Interviewer: The target is a bacterial response regulatory domain-containing protein: MEKKQAPLHALVLDADPALSRRVAHSLSEKDYMVVTASSKEEALNMLKAQSIQLAVLGNPTKDGSCFDLLKDFVKTSPLTSLILISDAPGKEIHEKAEGFGILGHVSRSYSPEEIQKLLEKFERINQLL

The starting nanobody is: EVQLVESGGGLVQPGGSLRLSCAASGRTDSILVVGWFRQAPGKGRELVASIVFFKNFTYYPDSVEGRFTISRDNAKRMVYLQMNSLRAEDTAVYYCAAIVRGGGLYKYNYWGQGTQVTVSS

Here is the predicted structure of the unmutated complex.
């Protein structure tokens, strides 16, 4: 069956604009409507201003960690699905992020193949809403 | 339409406990998220617990984590907030609120009238 006609909205957050552009481009090729943010404050303002179904979260600053975003994102938009951009070991991701119900993670070297299975999982969940 | 009614507020000493109840009525099958908010005098509303129904996922801010627990009873259409180890700074009006399917999915659309919790010190 075909996907729903209304586009899905995604937010991409990473302090590195080249990484944000690569992730945003691959999502746009899959017909997502994508906004990018370069800081936590900017991303949270976007969540408050519009309905965003998916957030792909990297580092909020050069030295910051994607894990520091999780409480504020779940607080602000509890129905938004979360994917992390992180090179942290799987044990660290499990300890710091799995309790927030993330879909999973992709590497900071990011390739479009890494996100495909996670997007399929997201779209199944989103159909329930 | 969904209607929410809080109960269980009151006066309690520091270190004490209270359980708040949120009774839901109307089209309760449409509820996706319930949150408990509090508002102290002169302050904005603060989320203190939420539960996402289809994931059974809960959220708490650091200020209450370990002390407050949100839970639900699907059969009774009830959501509870168990508040333990209460402190003076927990004094506020407490509201339950819901996000419903089809009603602006990313905003709490329905709110109760509130129940007062006072922790005397």
């Amino acid at each position: 069956m075909e996907k729903k006609q209304a586009p899905l909205h995604a937010l991409v957050l990473d302090a590195d604009p080249a990484l944000s552009r690569r992730v945003a481009h691959s999502l746009s090729e899959k017909d997502y409507m994508v906004v990018t943010a370069s800081s936590k404050e900017e991303a949270l303002n976007m969540l408050k201003a519009q309905s965003i179904q998916l957030a792909v979260l990297g580092n909020p600053t050069k030295d910051g960690s994607c894990f520091d975003l999780l409480k504020d994102f779940v607080k602000t938009s509890p129905l938004t699905s979360l994917i992390l951009i992180s090179d942290a070991p799987g044990k660290e991701i499990h300890e710091k992020a799995e309790g927030f119900g993330i879909l999973g993670h992709v590497s900071r070297s990011y390739s479009p193949e890494e996100i495909q299975k996670l997007l399929e999982k997201f779209e199944r969940i989103n159909q329930l809403l | 339409e969904v209607q929410l009614v809080e109960s269980g507020g009151g006066l309690v000493q520091p270190g004490g406990s209270l359980r708040l109840s949120c009774a839901a009525s109307g089209r309760t099958d449409s509820i996706l998220v319930v949150g408990w908010f509090r508002q102290a005098p002169g302050k904005g509303r603060e989320l203190v617990a939420s539960i996402v129904f289809f994931k059974n996922f809960t959220y708490y801010p650091d200020s209450v984590e370990g002390r407050f627990t949100i839970s639900r009873d699907n059969a009774k259409r009830m959501v509870y907030l168990q508040m333990n180890s209460l402190r003076a700074e927990d004094t506020a009006v407490y509201y339950c609120a819901a996000i419903v399917r089809g009603g602006g999915l990313y905003k709490y659309n329905y709110w109760g009238q509130g129940t007062q919790v006072t922790v005397s010190s």

Designer: All structures and outcomes here are computed predictions, not measurements, and real binding may differ.

Interviewer: Numbering each chain sequentially, what does F54→G/Y106→K do to the binder?

Designer: Predicted affinity decreases. In CDR2, F54 lies against target L79, I125 and L129, and glycine gives up that hydrophobic contact. In CDR3, Y106 touches target S51, Q53 and L79, whereas lysine meets L79 and L129. Either change could be responsible, and neither is kept.

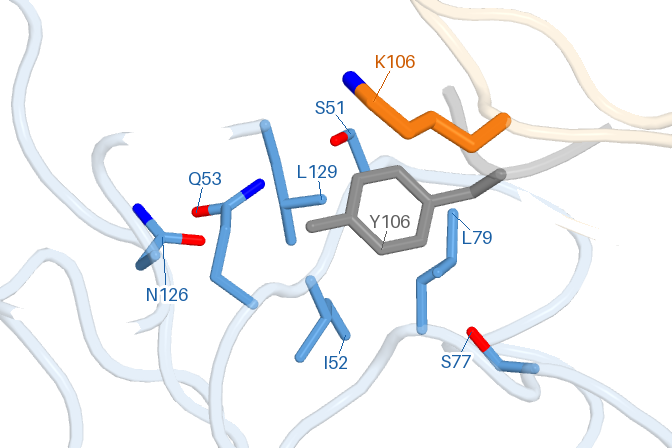
Y106→K near target S51, Q53, L79 and L129, with the old side chain gray, the new orange and target residues blue. Throughout, dashed lines are the polar contacts of just the one model drawn; the text counts only contacts that most of the models share.

Interviewer: What about L105→G in CDR3?

Designer: Predicted affinity is essentially unchanged. The leucine has no stable contact to lose, and glycine's backbone hydrogen bond to target S51 brings no evident gain. The starting design remains the current lead.

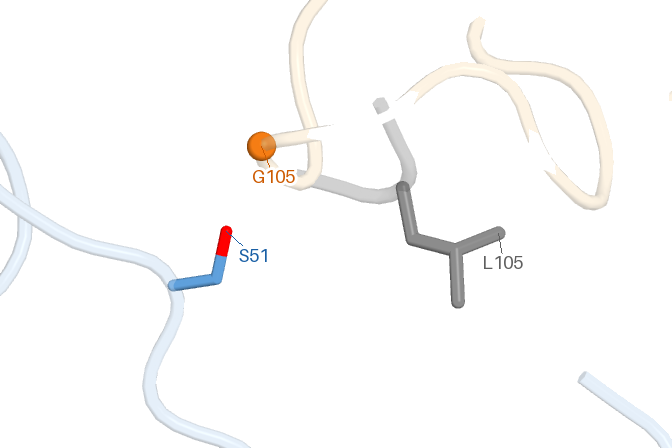
L105→G beside target S51, with the old binder laid onto the new pose.

Interviewer: And F54→R/I99→K/R101→L?

Designer: Predicted affinity falls sharply. Originally, F54 covers target L79, I125 and L129, while CDR3's I99 and R101 rest on target P78 and L129, respectively. Bringing charges to 54 and 99 may disrupt that nonpolar packing, but the variant cannot be placed reliably.

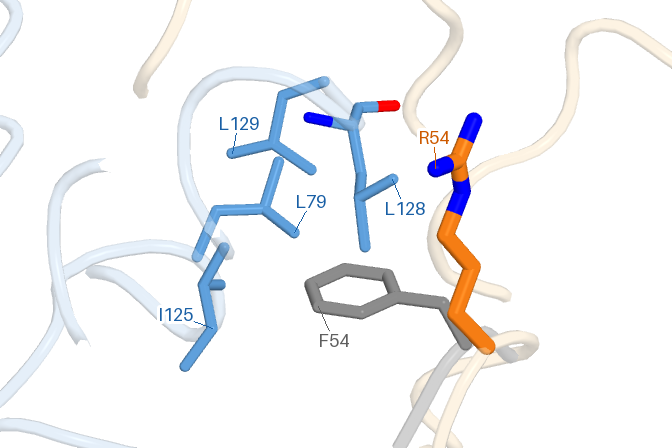
F54→R overlaid on the earlier pose, near target L79, I125 and L129.

Interviewer: How does N56→H/Y106→S fare?

Designer: It is computed to be favorable and becomes the current lead. Neither residue at CDR2 position 56 holds a contact. Serine trades tyrosine's contacts for target S77, and binder L105 now reaches target Q53 and L79. The smaller residue may make room for its neighbor, though this trial doesn't separate the changes.

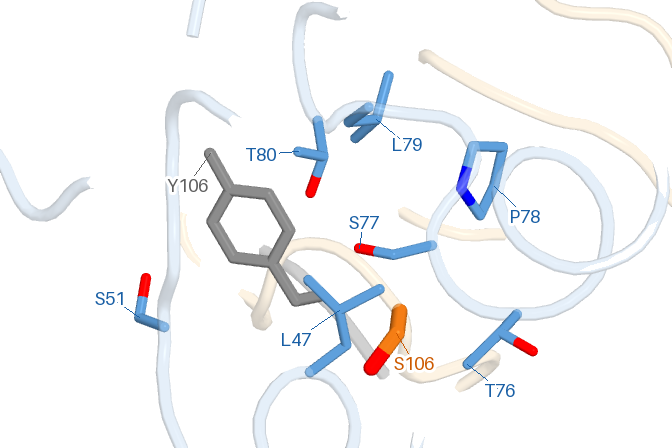
Y106→S near target S51, S77 and L79.

Interviewer: What happens with F57→N in CDR2?

Designer: Predicted affinity rises, so the change is carried forward. Phenylalanine lies against target V74, G99 and F100. Asparagine touches F100 and G101 and hydrogen-bonds to the F100 backbone, perhaps satisfying a polar group that the ring cannot. Binder L105 also gains a backbone-to-backbone hydrogen bond with target L79.

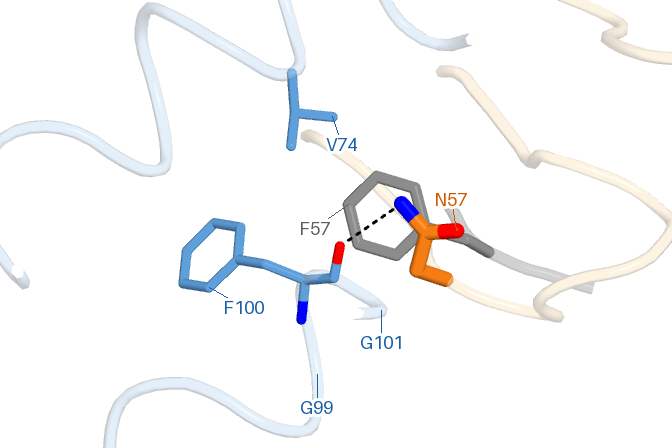
F57→N beside target V74, G99, F100 and G101.

Interviewer: And Y59→L/L105→F/Y108→L?

Designer: That is computed to be strongly unfavorable. In the current lead, Y59 meets target K71 and K75, L105 nestles against target I52, Q53 and L79, and Y108 grazes target P78. The variant has no trustworthy placement, so the cause is unresolved.

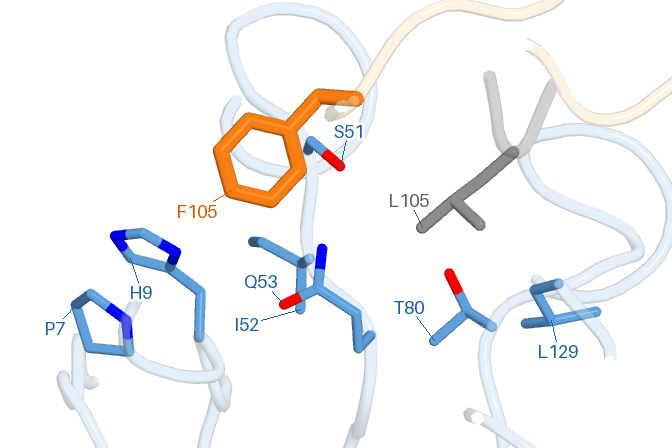
L105→F overlaid on the earlier pose, near target S51, I52 and Q53.

Interviewer: What does N57→R/S106→Y do?

Designer: Predicted affinity holds about level, and the current lead stays. Arginine reaches beyond asparagine's contacts to target V74 and L82, and hydrogen-bonds to the backbone of P78, T80 and F100. Tyrosine touches target S51 instead of S77, while binder L105 loses target I52, Q53 and its bond to L79. Gains and losses may cancel.

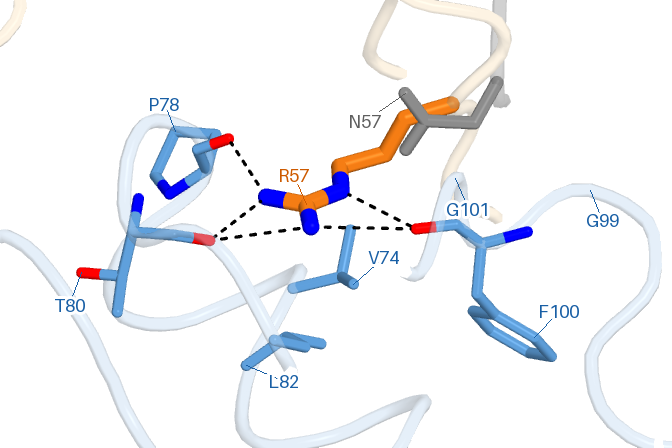
N57→R among target V74, P78, T80, L82 and F100.

Interviewer: And N57→F/S106→Y?

Designer: Predicted affinity decreases greatly. Binder L105 suffers the same losses, and position 57 also gives up its hydrogen bond to target F100. Only residue 57 differs from the previous trial, so arginine is favored over phenylalanine in this setting.

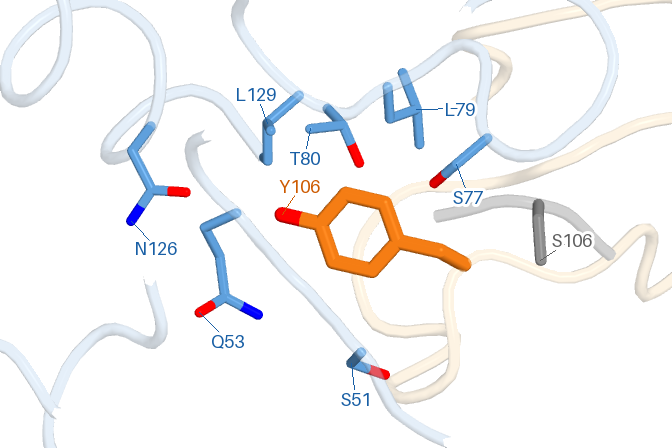
S106→Y near target S51, Q53, S77 and L79.

Interviewer: What about Y108→T alone?

Designer: Predicted affinity falls steeply, and no dependable pose emerges. This CDR3 tyrosine only brushes target P78, so its contacts don't explain the result. Its ring might support the loop's shape.

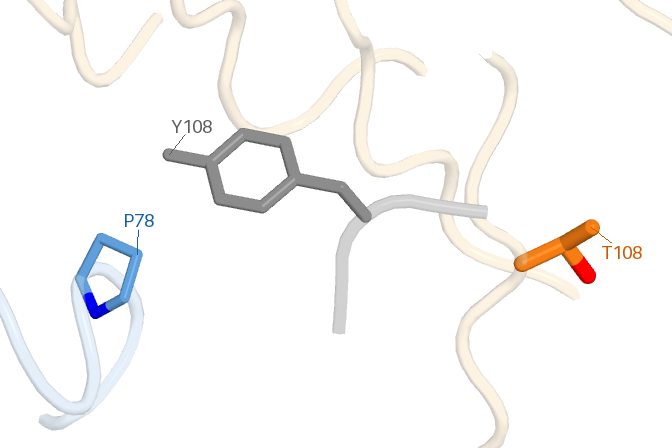
Y108→T overlaid on the earlier pose, beside target P78.

Interviewer: How does K55→T/G102→L/L105→Y turn out?

Designer: It is computed to be highly unfavorable. Position 55 loses target G101, and 102 loses its faint touch on target L129. Tyrosine at 105 gains target L129 and a hydrogen bond to N126, but gives up I52 and the backbone bond to L79. Binder F54 and N57 also shed packing, so the cost may be spread across both loops.

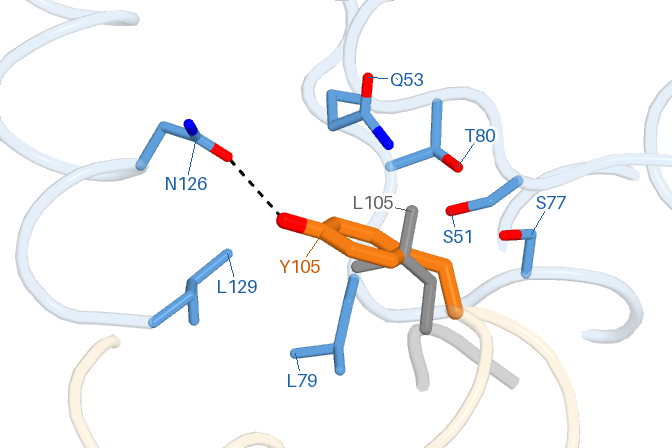
L105→Y among target Q53, L79, N126 and L129.

Interviewer: And N57→F/R101→K/L105→K?

Designer: Predicted affinity decreases. Positions 57 and 101 lose their hydrogen bonds to the target backbone at F100 and L128, respectively. Lysine at 105 leaves leucine's site for target Q50. Any of these could contribute.

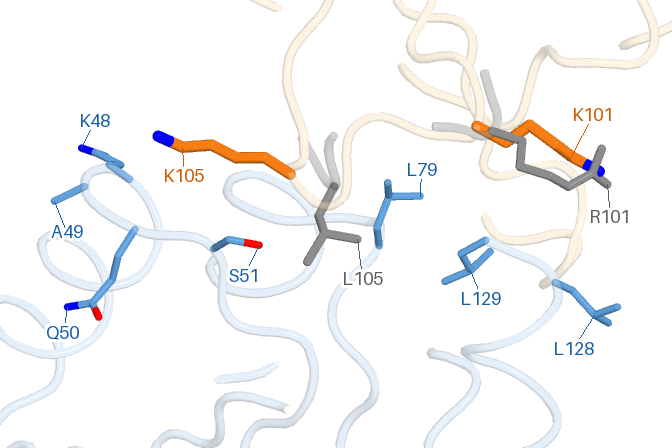
L105→K and R101→K near target Q50, L79, L128 and L129.

Interviewer: What comes of F54→I/N57→R/T58→Y?

Designer: Predicted affinity increases, making this the current lead. Arginine again reaches target V74 and L82, and hydrogen-bonds to the backbone of P78, T80, F100 and G101. Where T58 skims target G99, tyrosine rests against it and pairs backbone to backbone. Isoleucine keeps little of F54's packing, but binder K55 now meets target L79 and hydrogen-bonds to S81. No single change can take the credit.

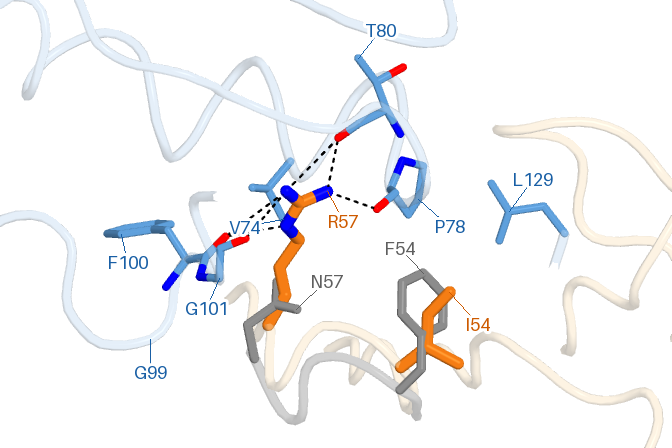
N57→R and F54→I near target V74, P78, T80, F100 and L129.

Interviewer: And R57→D/Y58→H?

Designer: There is a large fall in predicted affinity. Histidine stays bonded to target G99, but aspartate only touches F100 and G101, without arginine's hydrogen bonds. A negative charge plausibly sits poorly among backbone carbonyls. Binder K55 also loses target L79 and S81.

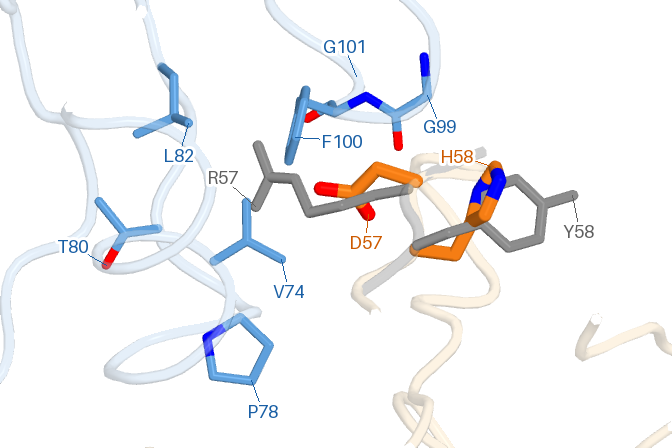
R57→D and Y58→H near target P78, T80, G99 and F100.

Interviewer: What does R57→K do?

Designer: It is computed to be very unfavorable, despite keeping the charge. Lysine retains the bonds to target P78 and T80, but loses those to F100 and G101 and the contact with L82. Positive charge alone appears insufficient.

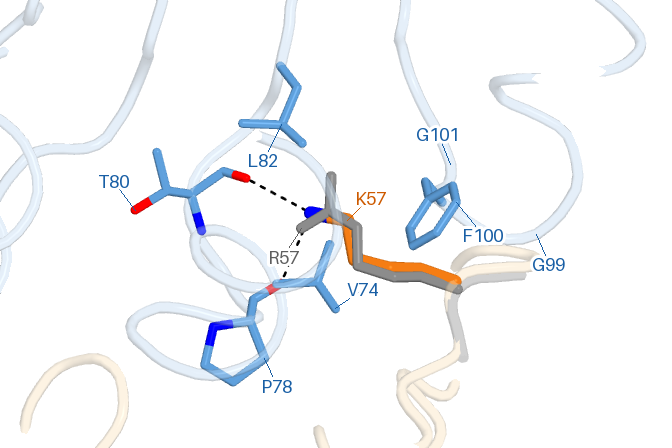
R57→K among target P78, T80, L82, F100 and G101.

Interviewer: How about V33→H/G104→N?

Designer: Predicted affinity decreases markedly. In CDR1, valine touches target P78 and L79, while histidine keeps only P78. Position 104 loses its slight contact with target L79, and binder I99 and L105 lose packing too. The bulkier, more polar histidine may crowd this patch, though asparagine could also distort CDR3.

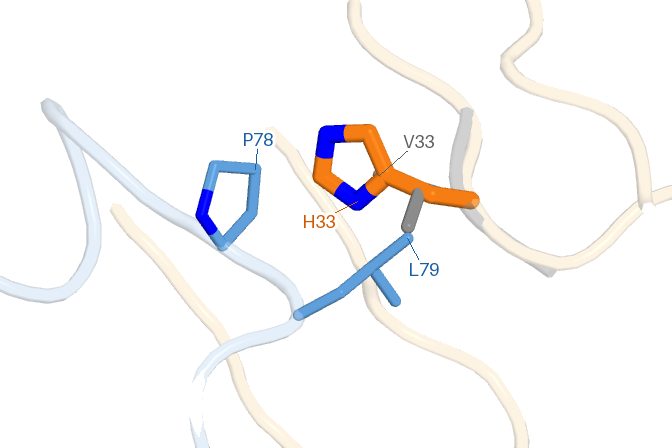
V33→H beside target P78 and L79.

Interviewer: And R57→A?

Designer: Predicted affinity stays about the same, and the change isn't kept. Alanine retains only target F100, but binder K55 switches from target L79 and S81 to the backbone of P78 and T80. A small residue may let K55 substitute for arginine, a rescue not seen with lysine or aspartate at 57.

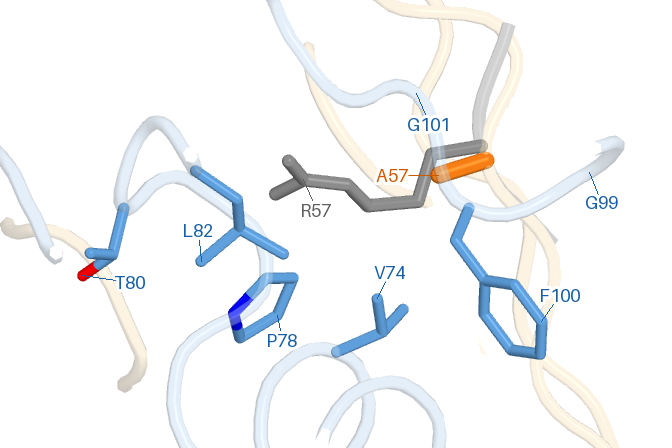
R57→A near target P78, T80 and F100.

Interviewer: Which design is best overall?

Designer: The one carrying F54→I/N56→H/F57→R/T58→Y/Y106→S, with predicted affinity far above the start and a confidently modelled interface: EVQLVESGGGLVQPGGSLRLSCAASGRTDSILVVGWFRQAPGKGRELVASIVFIKHRYYYPDSVEGRFTISRDNAKRMVYLQMNSLRAEDTAVYYCAAIVRGGGLSKYNYWGQGTQVTVSS

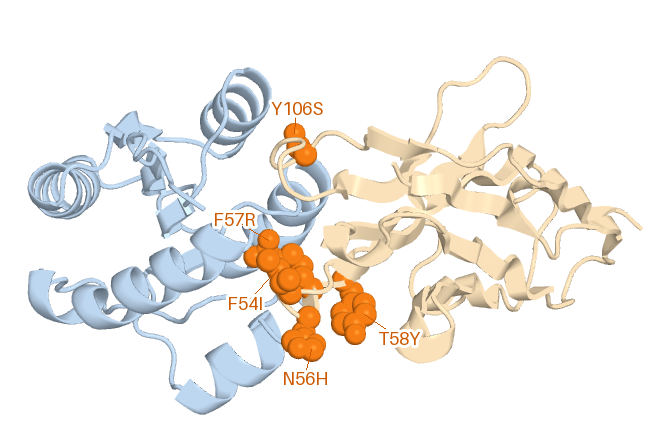
The final complex, with the target pale blue, the binder pale orange and side chains that differ from the start as orange spheres.

Interviewer: What does this target want from a binder?

Designer: The predictions favor aliphatic side chains around target P78 and L79, supplied by binder L32, V33, V52, I99 and L105. A small residue at 106 seems to help L105 settle in. They also favor hydrogen-bond donors for the target backbone at P78, T80, F100 and G101, provided by binder R57 or partly by K55 when 57 is alanine.

Around that center, binder Y58 pairs with target G99, Y59 lies against target K71 and K75, and R101 holds target L128 and L129. The acidic framework residues D62 and E65 form salt bridges with target K71, though no trial tests them.

The predictions argue against phenylalanine or lysine at binder position 57 and threonine at 108. Aspartate at 57, histidine at 33, charges at 54 and 99, and aromatics or lysine at 105 also look unfavorable, but that evidence comes only from combined changes.